The starting design is a 69-residue minibinder that lies against its target, a bacterial DUF4145 domain-containing protein, mainly through its third helix.

Target sequence: MTEDERWTHLVALDDELLKRGVLLPEWCTFIVRDVDMAFAAGGYLAAILTAVSGIETYLRSEYSITRKERLAELIDQAEIDANLKADLHALRKYRNKWVHVDNPWEDEELPEHSDMIEGELEEIAIFAVRALRRTIYKNQWV

Starting binder sequence: MSEEEVVREIRRLLERMRELAKSDAPDAEERFLETKEELKELFRENPKMSIFSYEIFLLMNALRRKLRR

In silico complex, binder last:
């Protein structure tokens, strides 16, 4: 995708998924903005990690019982359909693959598959920007 | 329109929404929502300008707080 195509994709997602209005926690709006900036620039890993952060922030604001739940617990507690829960768990597990690789010199898979990994990152970033919107646009009114 | 002209128009519409969010006029909410739709059309025509959409979410919060008073 080109940068223009990525921006067009984000506008089309909002046209599809945001028919009315939503109220977002103010900190979520900054996270969503930075997700979109990263995605549009082709910074797919940054977009994925930031999207998961936005999802977690939103789910904590809406469904947290203790304010200390991990993301997996927040997804399970959320009043969202089973398909979205499954997609969010898949995204969470993919994010964990990247944040728990503290020593990249010991991860043998990344050096061998760089072109394939870039294609995978693009695919998951597209999935992530949609999953973020499916989550934060669930309770529409206005 | 040039990119600079589009940005100026977006900022003008956002400022109008900000004023309407504070307004006590009986039609302020309707005009706020109409202005939001004008902005969304500019985003369809100029997709990268949709980066300004986060300000719409902040202004929706401001409008909601006013209506709850």
């Amino acid at each position: 995708m080109t940068e223009d195509e990525r921006w067009t994709h984000l506008v089309a997602l909002d046209d599809e998924l945001l028919k009315r209005g939503v109220l977002l926690p103010e900190w979520c709006t900054f996270i969503v903005r930075d997700v979109d900036m990263a995605f549009a620039a082709g910074g797919y890993l940054a977009a994925i990690l930031t999207a998961v952060s936005g999802i977690e922030t939103y789910l904590r604001s809406e469904y947290s019982i203790t304010r200390k739940e991990r993301l997996a617990e927040l997804i399970d507690q959320a009043e969202i359909d089973a398909n979205l829960k499954a997609d969010l768990h898949a995204l969470r597990k993919y994010r964990n693959k990247w944040v728990h690789v503290d020593n990249p010199w010991e991860d043998e898979e990344l050096p061998e598959h760089s072109d394939m990994i870039e294609g995978e990152l693009e695919e998951i970033a597209i999935f992530a920007v949609r999953a973020l919107r499916r989550t934060i646009y669930k309770n529409q009114w206005v | 329109m040039s990119e600079e002209e589009v940005v100026r128009e977006i900022r003008r519409l956002l400022e109008r929404m900000r004023e309407l969010a504070k307004s006590d006029a009986p039609d302020a909410e309707e005009r706020f929502l109409e202005t939001k739709e004008e902005l969304k059309e500019l985003f369809r025509e100029n997709p990268k300008m949709s980066i300004f959409s986060y300000e719409i979410f902040l202004l929706m919060n401001a409008l909601r707080r006013k209506l709850r008073r």

All structures and changes in binding described here come from computation, not measurement.

At one end of the interface, the binder's Pro47, Lys48 and Ile51 gather around target Trp7, while Arg44, on the second helix, forms a salt bridge with target Asp15. In the middle, binder Phe57 rests against a largely hydrophobic patch made of target Leu18, Val22, Leu24, Thr29 and Tyr137. Further along, binder Asn61 hydrogen-bonds to the backbone of target Leu24, and both Asn61 and Arg65 engage target Glu26. This design is the first lead, and each variant is made from the current lead and compared with it.

## Variant 1: position 58

Here p.Leu58Ala keeps predicted binding about steady. The third-helix leucine lies against target Glu26, whereas alanine makes no lasting contact. The binder's Tyr54 also leaves target Phe30, and Asn61 loses its bond to Glu26. These contacts appear dispensable, and the lead is unchanged.

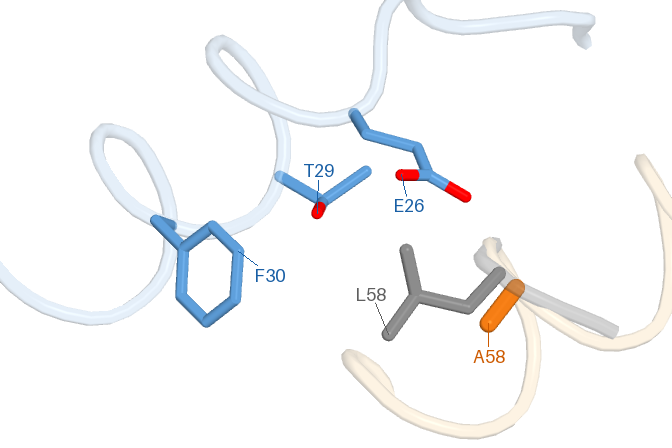
The p.Leu58Ala swap near target Glu26, Thr29 and Phe30, with the old side chain gray, the new one orange and target residues blue. Dashes in these pictures mark polar contacts in a single prediction; the text goes by what most predictions agree on, which may be fewer bonds.

## Variant 2: position 43

Provided p.Phe43His is present, the binder's hold is expected to loosen sharply. The second-helix phenylalanine only grazes target Val11, yet with histidine the binder cannot be placed reliably. So light a contact does not explain the loss; a large nonpolar ring may help support the binder's own helices.

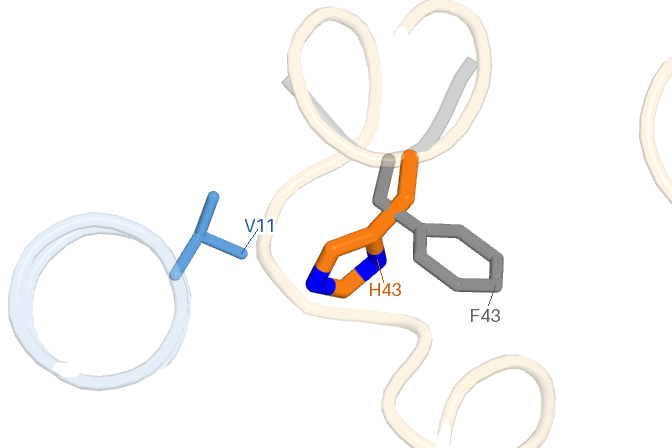
The p.Phe43His swap near target Val11, with the variant laid onto the earlier design's pose.

## Variant 3: position 36

With p.Lys36Gln, the binder may well bind more avidly, according to the prediction. Lysine on the second helix merely brushes target Arg20 and Gly21, but glutamine hydrogen-bonds to the Arg20 backbone. A neutral amide plausibly suits this loop better than a positive charge beside an arginine. The binder's Glu29 and Leu33 now reach target Trp141 and Phe43 settles on target Val11, although Leu58 and Asn61 let go of target Glu26. This variant becomes the current lead.

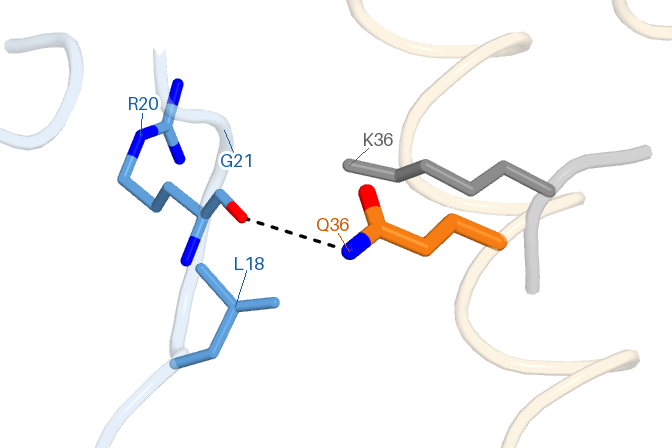
The p.Lys36Gln swap beside target Leu18, Arg20 and Gly21.

## Variant 4: positions 43, 61 and 64

In terms of predicted binding, p.Phe43Ala, p.Asn61Phe and p.Arg64Tyr together make the binder far inferior to the current lead. No dependable binding arrangement emerges. In the lead, Phe43 touches target Val11, Asn61 bonds to the target Leu24 backbone, and Arg64 lies on target Leu23 and Trp141. Phenylalanine cannot supply the asparagine's hydrogen bond, and alanine removes a ring that has already proved sensitive, but the blame cannot be apportioned.

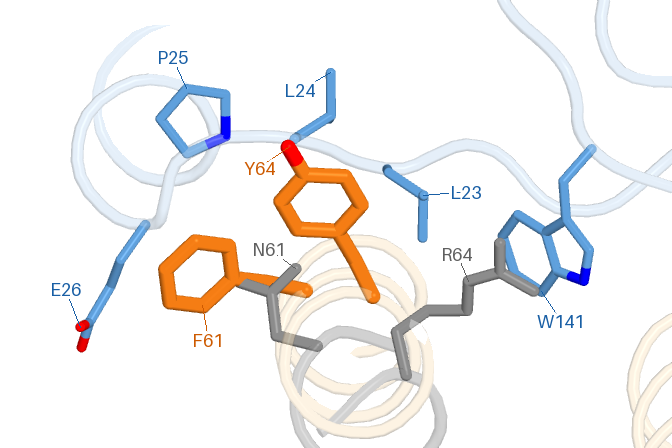
The p.Asn61Phe and p.Arg64Tyr swaps among target Leu23, Leu24, Pro25, Glu26 and Trp141.

## Variant 5: positions 54 and 62

Here p.Tyr54Ala and p.Ala62Glu raise predicted binding. The third-helix tyrosine spreads across target Thr29, Phe30 and Arg33, while alanine touches only Arg33. Position 62 makes no steady contact in either form. The contacts do not account for the gain; a smaller residue may let the helix seat more comfortably, or the glutamate may act indirectly. Both swaps pass into the new lead.

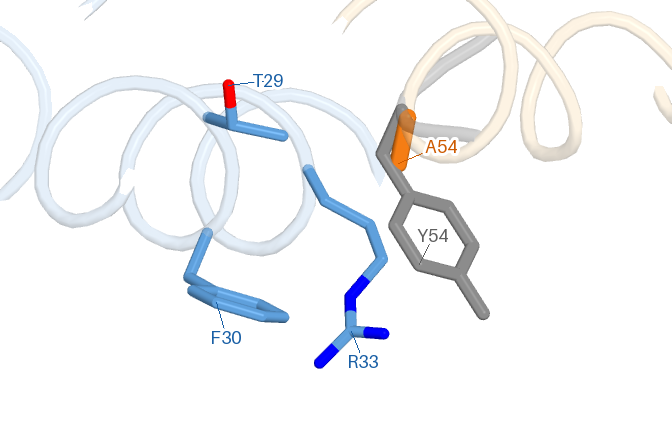
The p.Tyr54Ala swap facing target Thr29, Phe30 and Arg33.

## Variant 6: positions 29, 47 and 50

Provided p.Glu29Leu, p.Pro47Lys and p.Ser50Gln are present, the modelled hold loosens greatly. Residue 29 moves from target Trp141 to Val142. Lys47 keeps the proline's contacts with target Trp7 and Thr8 and adds Val11, while Gln50 presses on Trp7 and Val11, which serine hardly reaches, and bonds to target Asp14. However, the binder's Gln36 and Leu33 lose target Arg20, and Phe43 loses Val11. The longer side chains may shift the binder out of its seat.

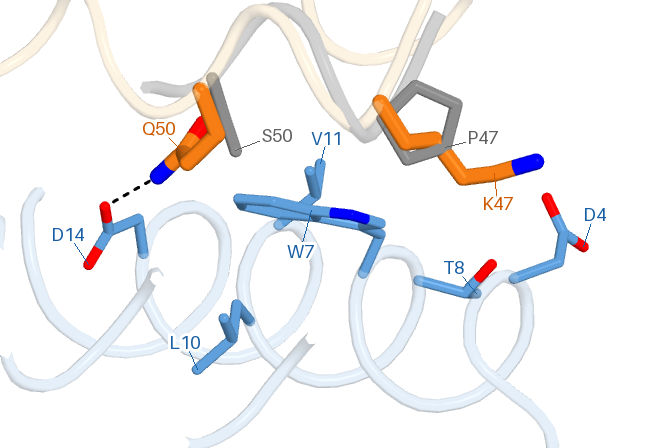
The p.Pro47Lys and p.Ser50Gln swaps near target Asp4, Trp7, Thr8, Leu10, Val11 and Asp14.

## Variant 7: positions 57, 61 and 64

With p.Phe57Tyr, p.Asn61Asp and p.Arg64Gln, the binder is predicted to bind less avidly. Tyr57 trades target Leu18 for Val32 and hydrogen-bonds to target Tyr137, and Gln64 keeps the arginine's partners. Asp61 forfeits the asparagine's bonds to the target Leu24 backbone and Glu26, and sets a negative charge close to that glutamate. This repulsion is a likely contributor, though it is not tested alone.

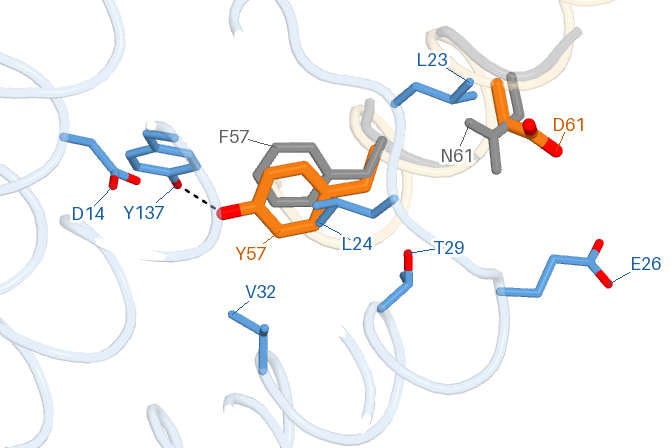
The p.Phe57Tyr and p.Asn61Asp swaps among target Asp14, Leu23, Leu24, Glu26, Thr29, Val32 and Tyr137.

## Variant 8: positions 44 and 60

For target binding, p.Arg44Asn with p.Met60His presumably leaves the binder inferior to the current lead in the model. The salt bridge to target Asp15 becomes a hydrogen bond. Methionine lies over target Gly21, Val22 and Trp141; histidine keeps Gly21 and Trp141 but meets Val22 through a backbone hydrogen bond. Either the shorter reach at 44 or the loss of flexible, nonpolar cover at 60 could be responsible.

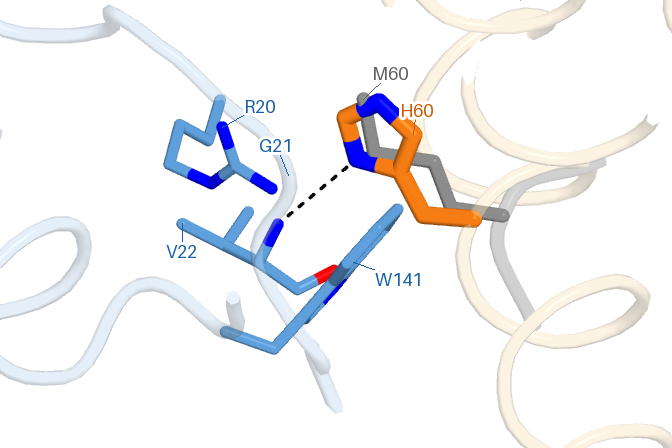
The p.Met60His swap beside target Arg20, Gly21, Val22 and Trp141.

## Variant 9: positions 22, 33 and 64

Here p.Lys22Arg, p.Leu33Phe and p.Arg64His raise computed binding. Phe33, on the second helix, keeps the leucine's contacts with target Arg20 and Trp141 and extends to Gly21. His64 remains on target Leu23 and Trp141, and first-helix residue 22 has no steady target contact before or after. The binder's Glu29 now hydrogen-bonds to Trp141 and Leu67 leans on it, while Met60 leaves it and Arg65 loses its salt bridge to target Glu26. A closer fit around the tryptophan is a plausible cause, but credit belongs to the set, which is carried forward as the current lead.

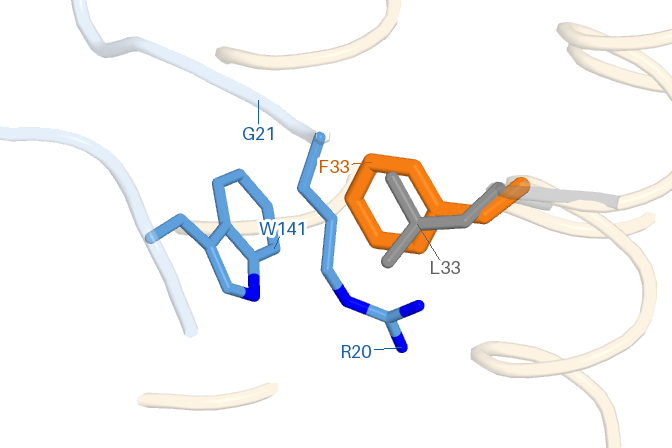
The p.Leu33Phe swap against target Arg20, Gly21 and Trp141.

## Variant 10: position 40

Provided p.Lys40Arg is present, the binder's predicted hold stays much the same. The second-helix lysine hydrogen-bonds to the backbone of target Leu18. Arginine preserves that bond, adds one to the target Asp14 backbone and forms a salt bridge with Asp15. The additions may be offset by the cost of shedding water, and the lead retains lysine.

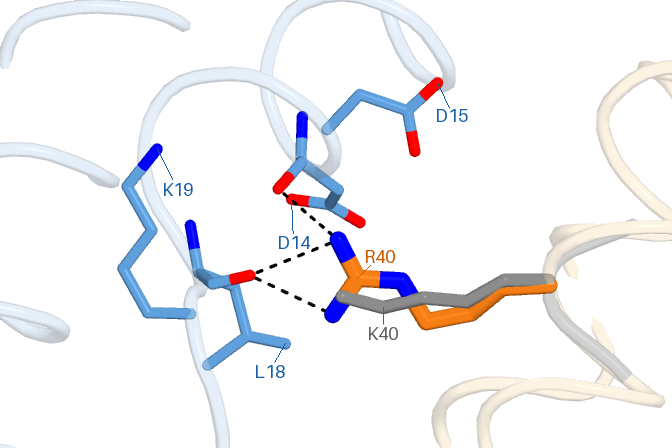
The p.Lys40Arg swap near target Asp14, Asp15, Leu18 and Lys19.

## Variant 11: positions 33 and 43

With p.Phe33His and p.Phe43Leu, the model suggests the binder may well bind far less avidly. His33 keeps none of the phenylalanine's steady contacts with target Arg20, Gly21 and Trp141, and Leu43 scarcely reaches target Val11. The binder's Glu29 and Leu67 also release Trp141, and Leu58 leaves target Thr29. Packing thus thins in separate regions, which probably underlies the drop.

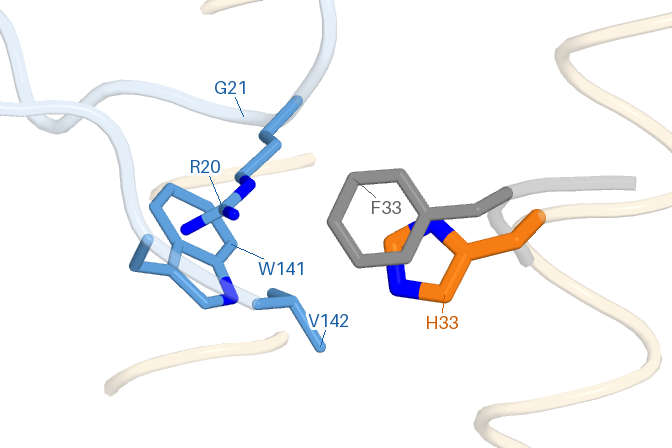
The p.Phe33His swap near target Arg20, Gly21, Trp141 and Val142.

## Variant 12: position 47

In predicted binding, p.Pro47Arg makes the binder far inferior to the current lead. Arginine retains target Trp7 and Thr8, adds Val11 and forms a salt bridge with target Asp4, but binder Phe43 loses Val11, as it does in the Lys47 variant. Proline may be needed to shape the start of the third helix, or a long side chain may crowd Phe43 away.

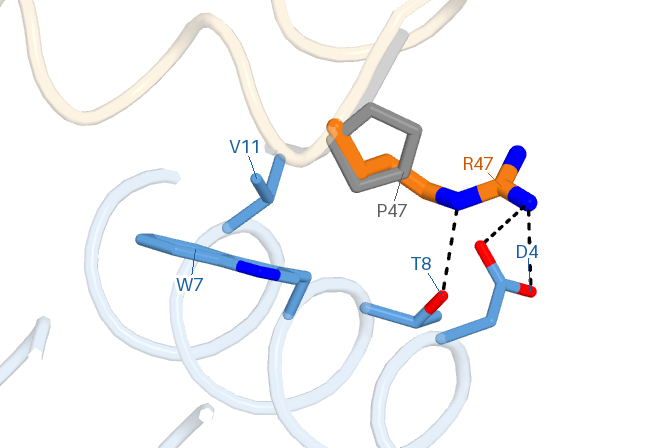
The p.Pro47Arg swap among target Asp4, Trp7, Thr8 and Val11.

## Variant 13: positions 48 and 51

Here p.Lys48Ile and p.Ile51Phe lower predicted binding. Residue 48 touches target Trp7 in both forms. Ile51 nestles among target Trp7, Arg33 and Met37, whereas phenylalanine only skims them. The flat ring seems a poorer fit than the branched chain, although a cost at 48 cannot be excluded.

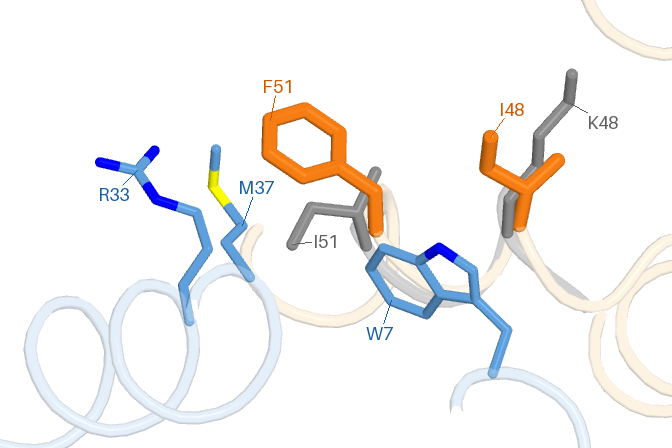
The p.Ile51Phe and p.Lys48Ile swaps near target Trp7, Arg33 and Met37.

## Variant 14: position 44

Provided p.Arg44Gln is present, the hold is expected to remain about as it is. Glutamine still lies against target Asp15 and replaces the salt bridge with a hydrogen bond. The charge therefore looks unnecessary, which suggests that its removal alone does not explain variant 8. The lead keeps arginine.

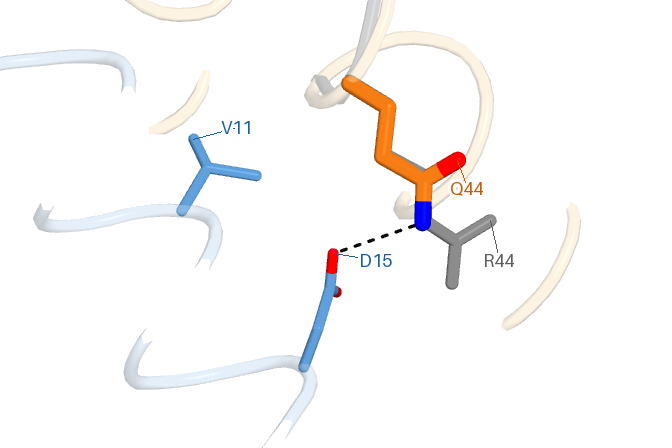
The p.Arg44Gln swap beside target Val11 and Asp15.

## Variant 15: positions 40 and 63

With p.Lys40Val and p.Leu63Val, the binder is expected to bind less avidly. Val40 cannot bond to the target Leu18 backbone and just brushes Asp15, while residue 63 stays on target Trp141. The binder also loses Glu29's bond to Trp141, Phe33's contact with target Gly21 and Phe43's with target Val11. Valine favors helices less than either original residue, which may contribute to this wider loosening.

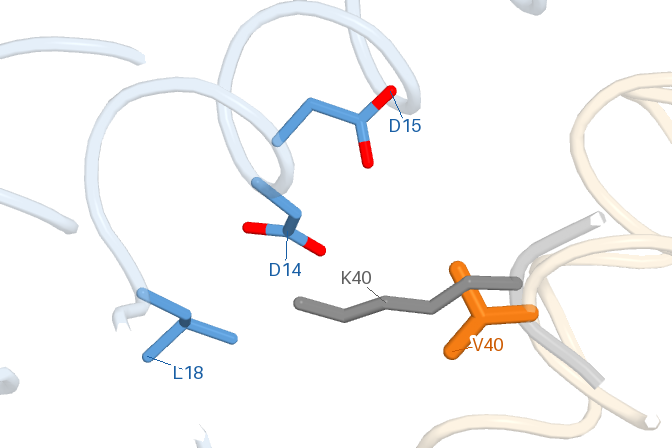
The p.Lys40Val swap near target Asp14, Asp15 and Leu18.

## Variant 16: position 42

In terms of computed binding, p.Leu42Ile presumably leaves the binder on par with the current lead. Neither side chain at this second-helix position steadily touches the target, and binder Met60 gains target Trp141 as Leu67 loses it. This conservative swap seems tolerated but is not kept.

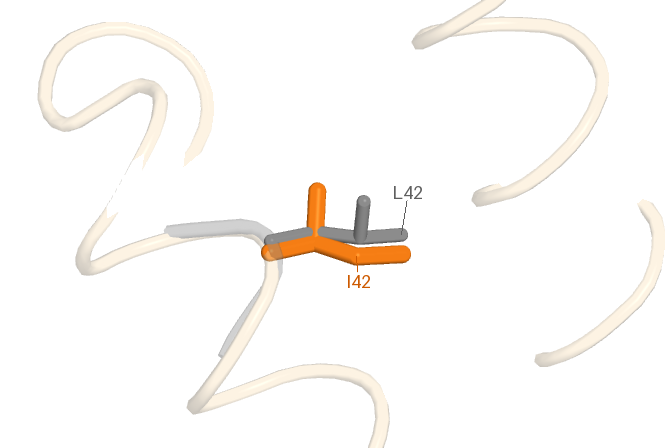
The p.Leu42Ile swap, with no target residue close enough to be drawn.

## Variant 17: positions 40 and 43

Here p.Lys40His and p.Phe43Leu lower modelled binding. Histidine loses the lysine's bond to the target Leu18 backbone, and leucine again makes only glancing contact with target Val11. Binder Phe33 slips off target Gly21, while Met60 gains target Trp141. Both replacements are shorter than the originals, and lost reach may be the shared problem.

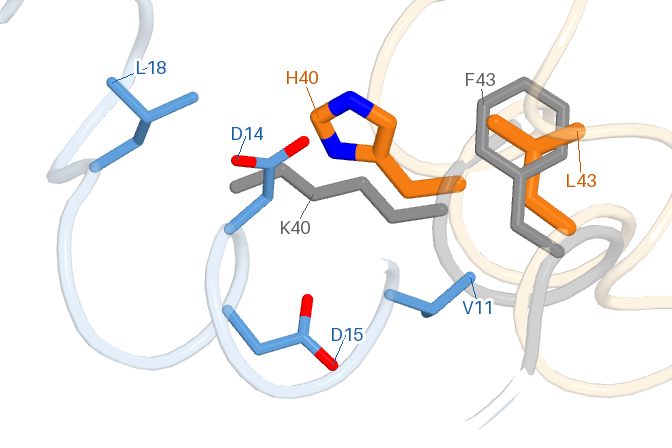
The p.Lys40His and p.Phe43Leu swaps near target Val11, Asp14, Asp15 and Leu18.

## Variant 18: positions 36, 57 and 64

Provided p.Gln36Tyr, p.Phe57Tyr and p.His64Arg are present, the predicted hold barely changes. Tyr36 gives up the target Arg20 backbone bond and rests on target Leu18, which Tyr57 vacates while bonding to target Tyr137. Arg64 keeps target Leu23 and Trp141. Binder Glu29 gains a salt bridge to Arg20 and packing against Trp141, while Lys40 loses its backbone bond. Gains and losses may cancel, so the lead stands. Tyrosine at 57 is evidently tolerable in this setting, adding to the suspicion on Asp61 in variant 7.

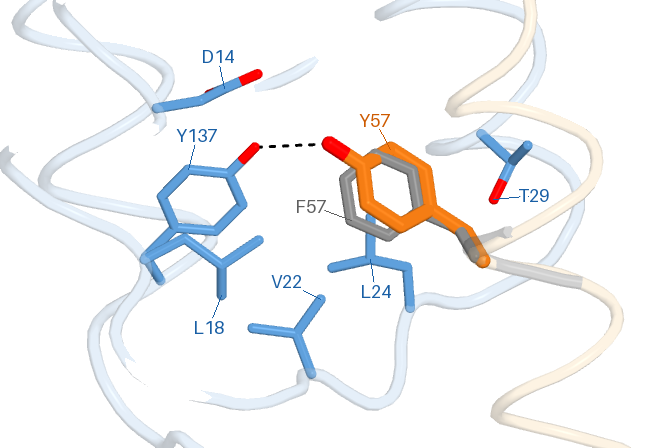
The p.Phe57Tyr swap among target Asp14, Leu18, Val22, Leu24, Thr29 and Tyr137.

## Variant 19: positions 29, 51 and 58

With p.Glu29Leu, p.Ile51Val and p.Leu58Thr, the binder may well bind less avidly, as modelled. Leu29 cannot hydrogen-bond to target Trp141 and hardly touches it. Val51 keeps target Met37 but loses Trp7 and Arg33, and Thr58 leaves target Glu26 and Thr29. Since alanine at 58 is tolerated in the starting design, the other swaps are the likelier causes.

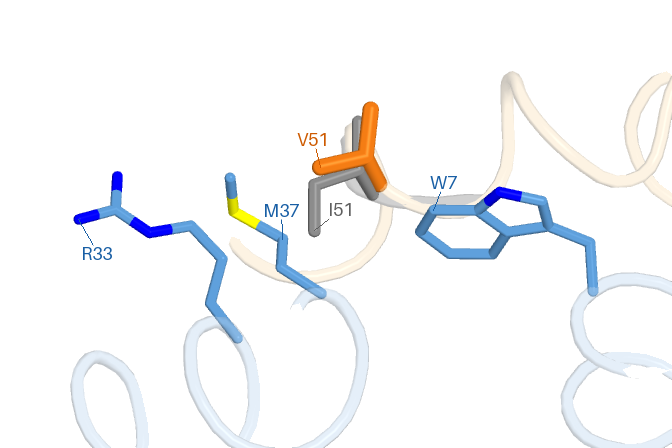
The p.Ile51Val swap facing target Trp7, Arg33 and Met37.

## The final design and what the target favors

The best design overall is variant 9, which carries p.Lys22Arg, p.Leu33Phe, p.Lys36Gln, p.Tyr54Ala, p.Ala62Glu and p.Arg64His. It is predicted to bind far better than the starting design, through a confidently modelled interface.

Final binder sequence: MSEEEVVREIRRLLERMRELARSDAPDAEERFFETQEELKELFRENPKMSIFSAEIFLLMNELHRKLRR

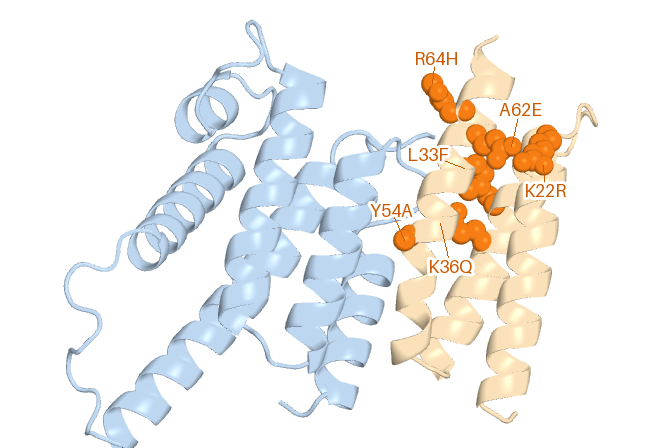
The final complex, with the target pale blue, the binder pale orange and side chains that differ from the start as orange spheres.

The predictions favor a binder that combines close nonpolar packing with hydrogen bonds to the target's loop backbone. Near target Trp7 and Val11, they favor Phe43, Pro47 and a branched residue of isoleucine's size at 51. In the middle, they favor an aromatic ring at 57 on the hydrophobic patch, and a small residue suffices at 54. Along the loop, the best design uses Gln36, a long basic residue at 40 and Asn61 to reach the backbones of target Arg20, Leu18 and Leu24, although the bonds from 36 and 40 can be traded for other contacts. It covers target Gly21 and Val22 with Met60 and surrounds target Trp141 with Glu29, Phe33, Leu63, His64 and Leu67. Arginine and glutamine serve about equally at 44.

The clearest things to avoid are histidine at 43 and arginine at 47. Combined swaps also argue, less directly, against smaller residues at 43, histidine at 33, short residues at 40, a different size at 51 and a negative charge at 61 beside target Glu26. Added salt bridges do not by themselves improve predicted binding; preserving the fit appears to matter more.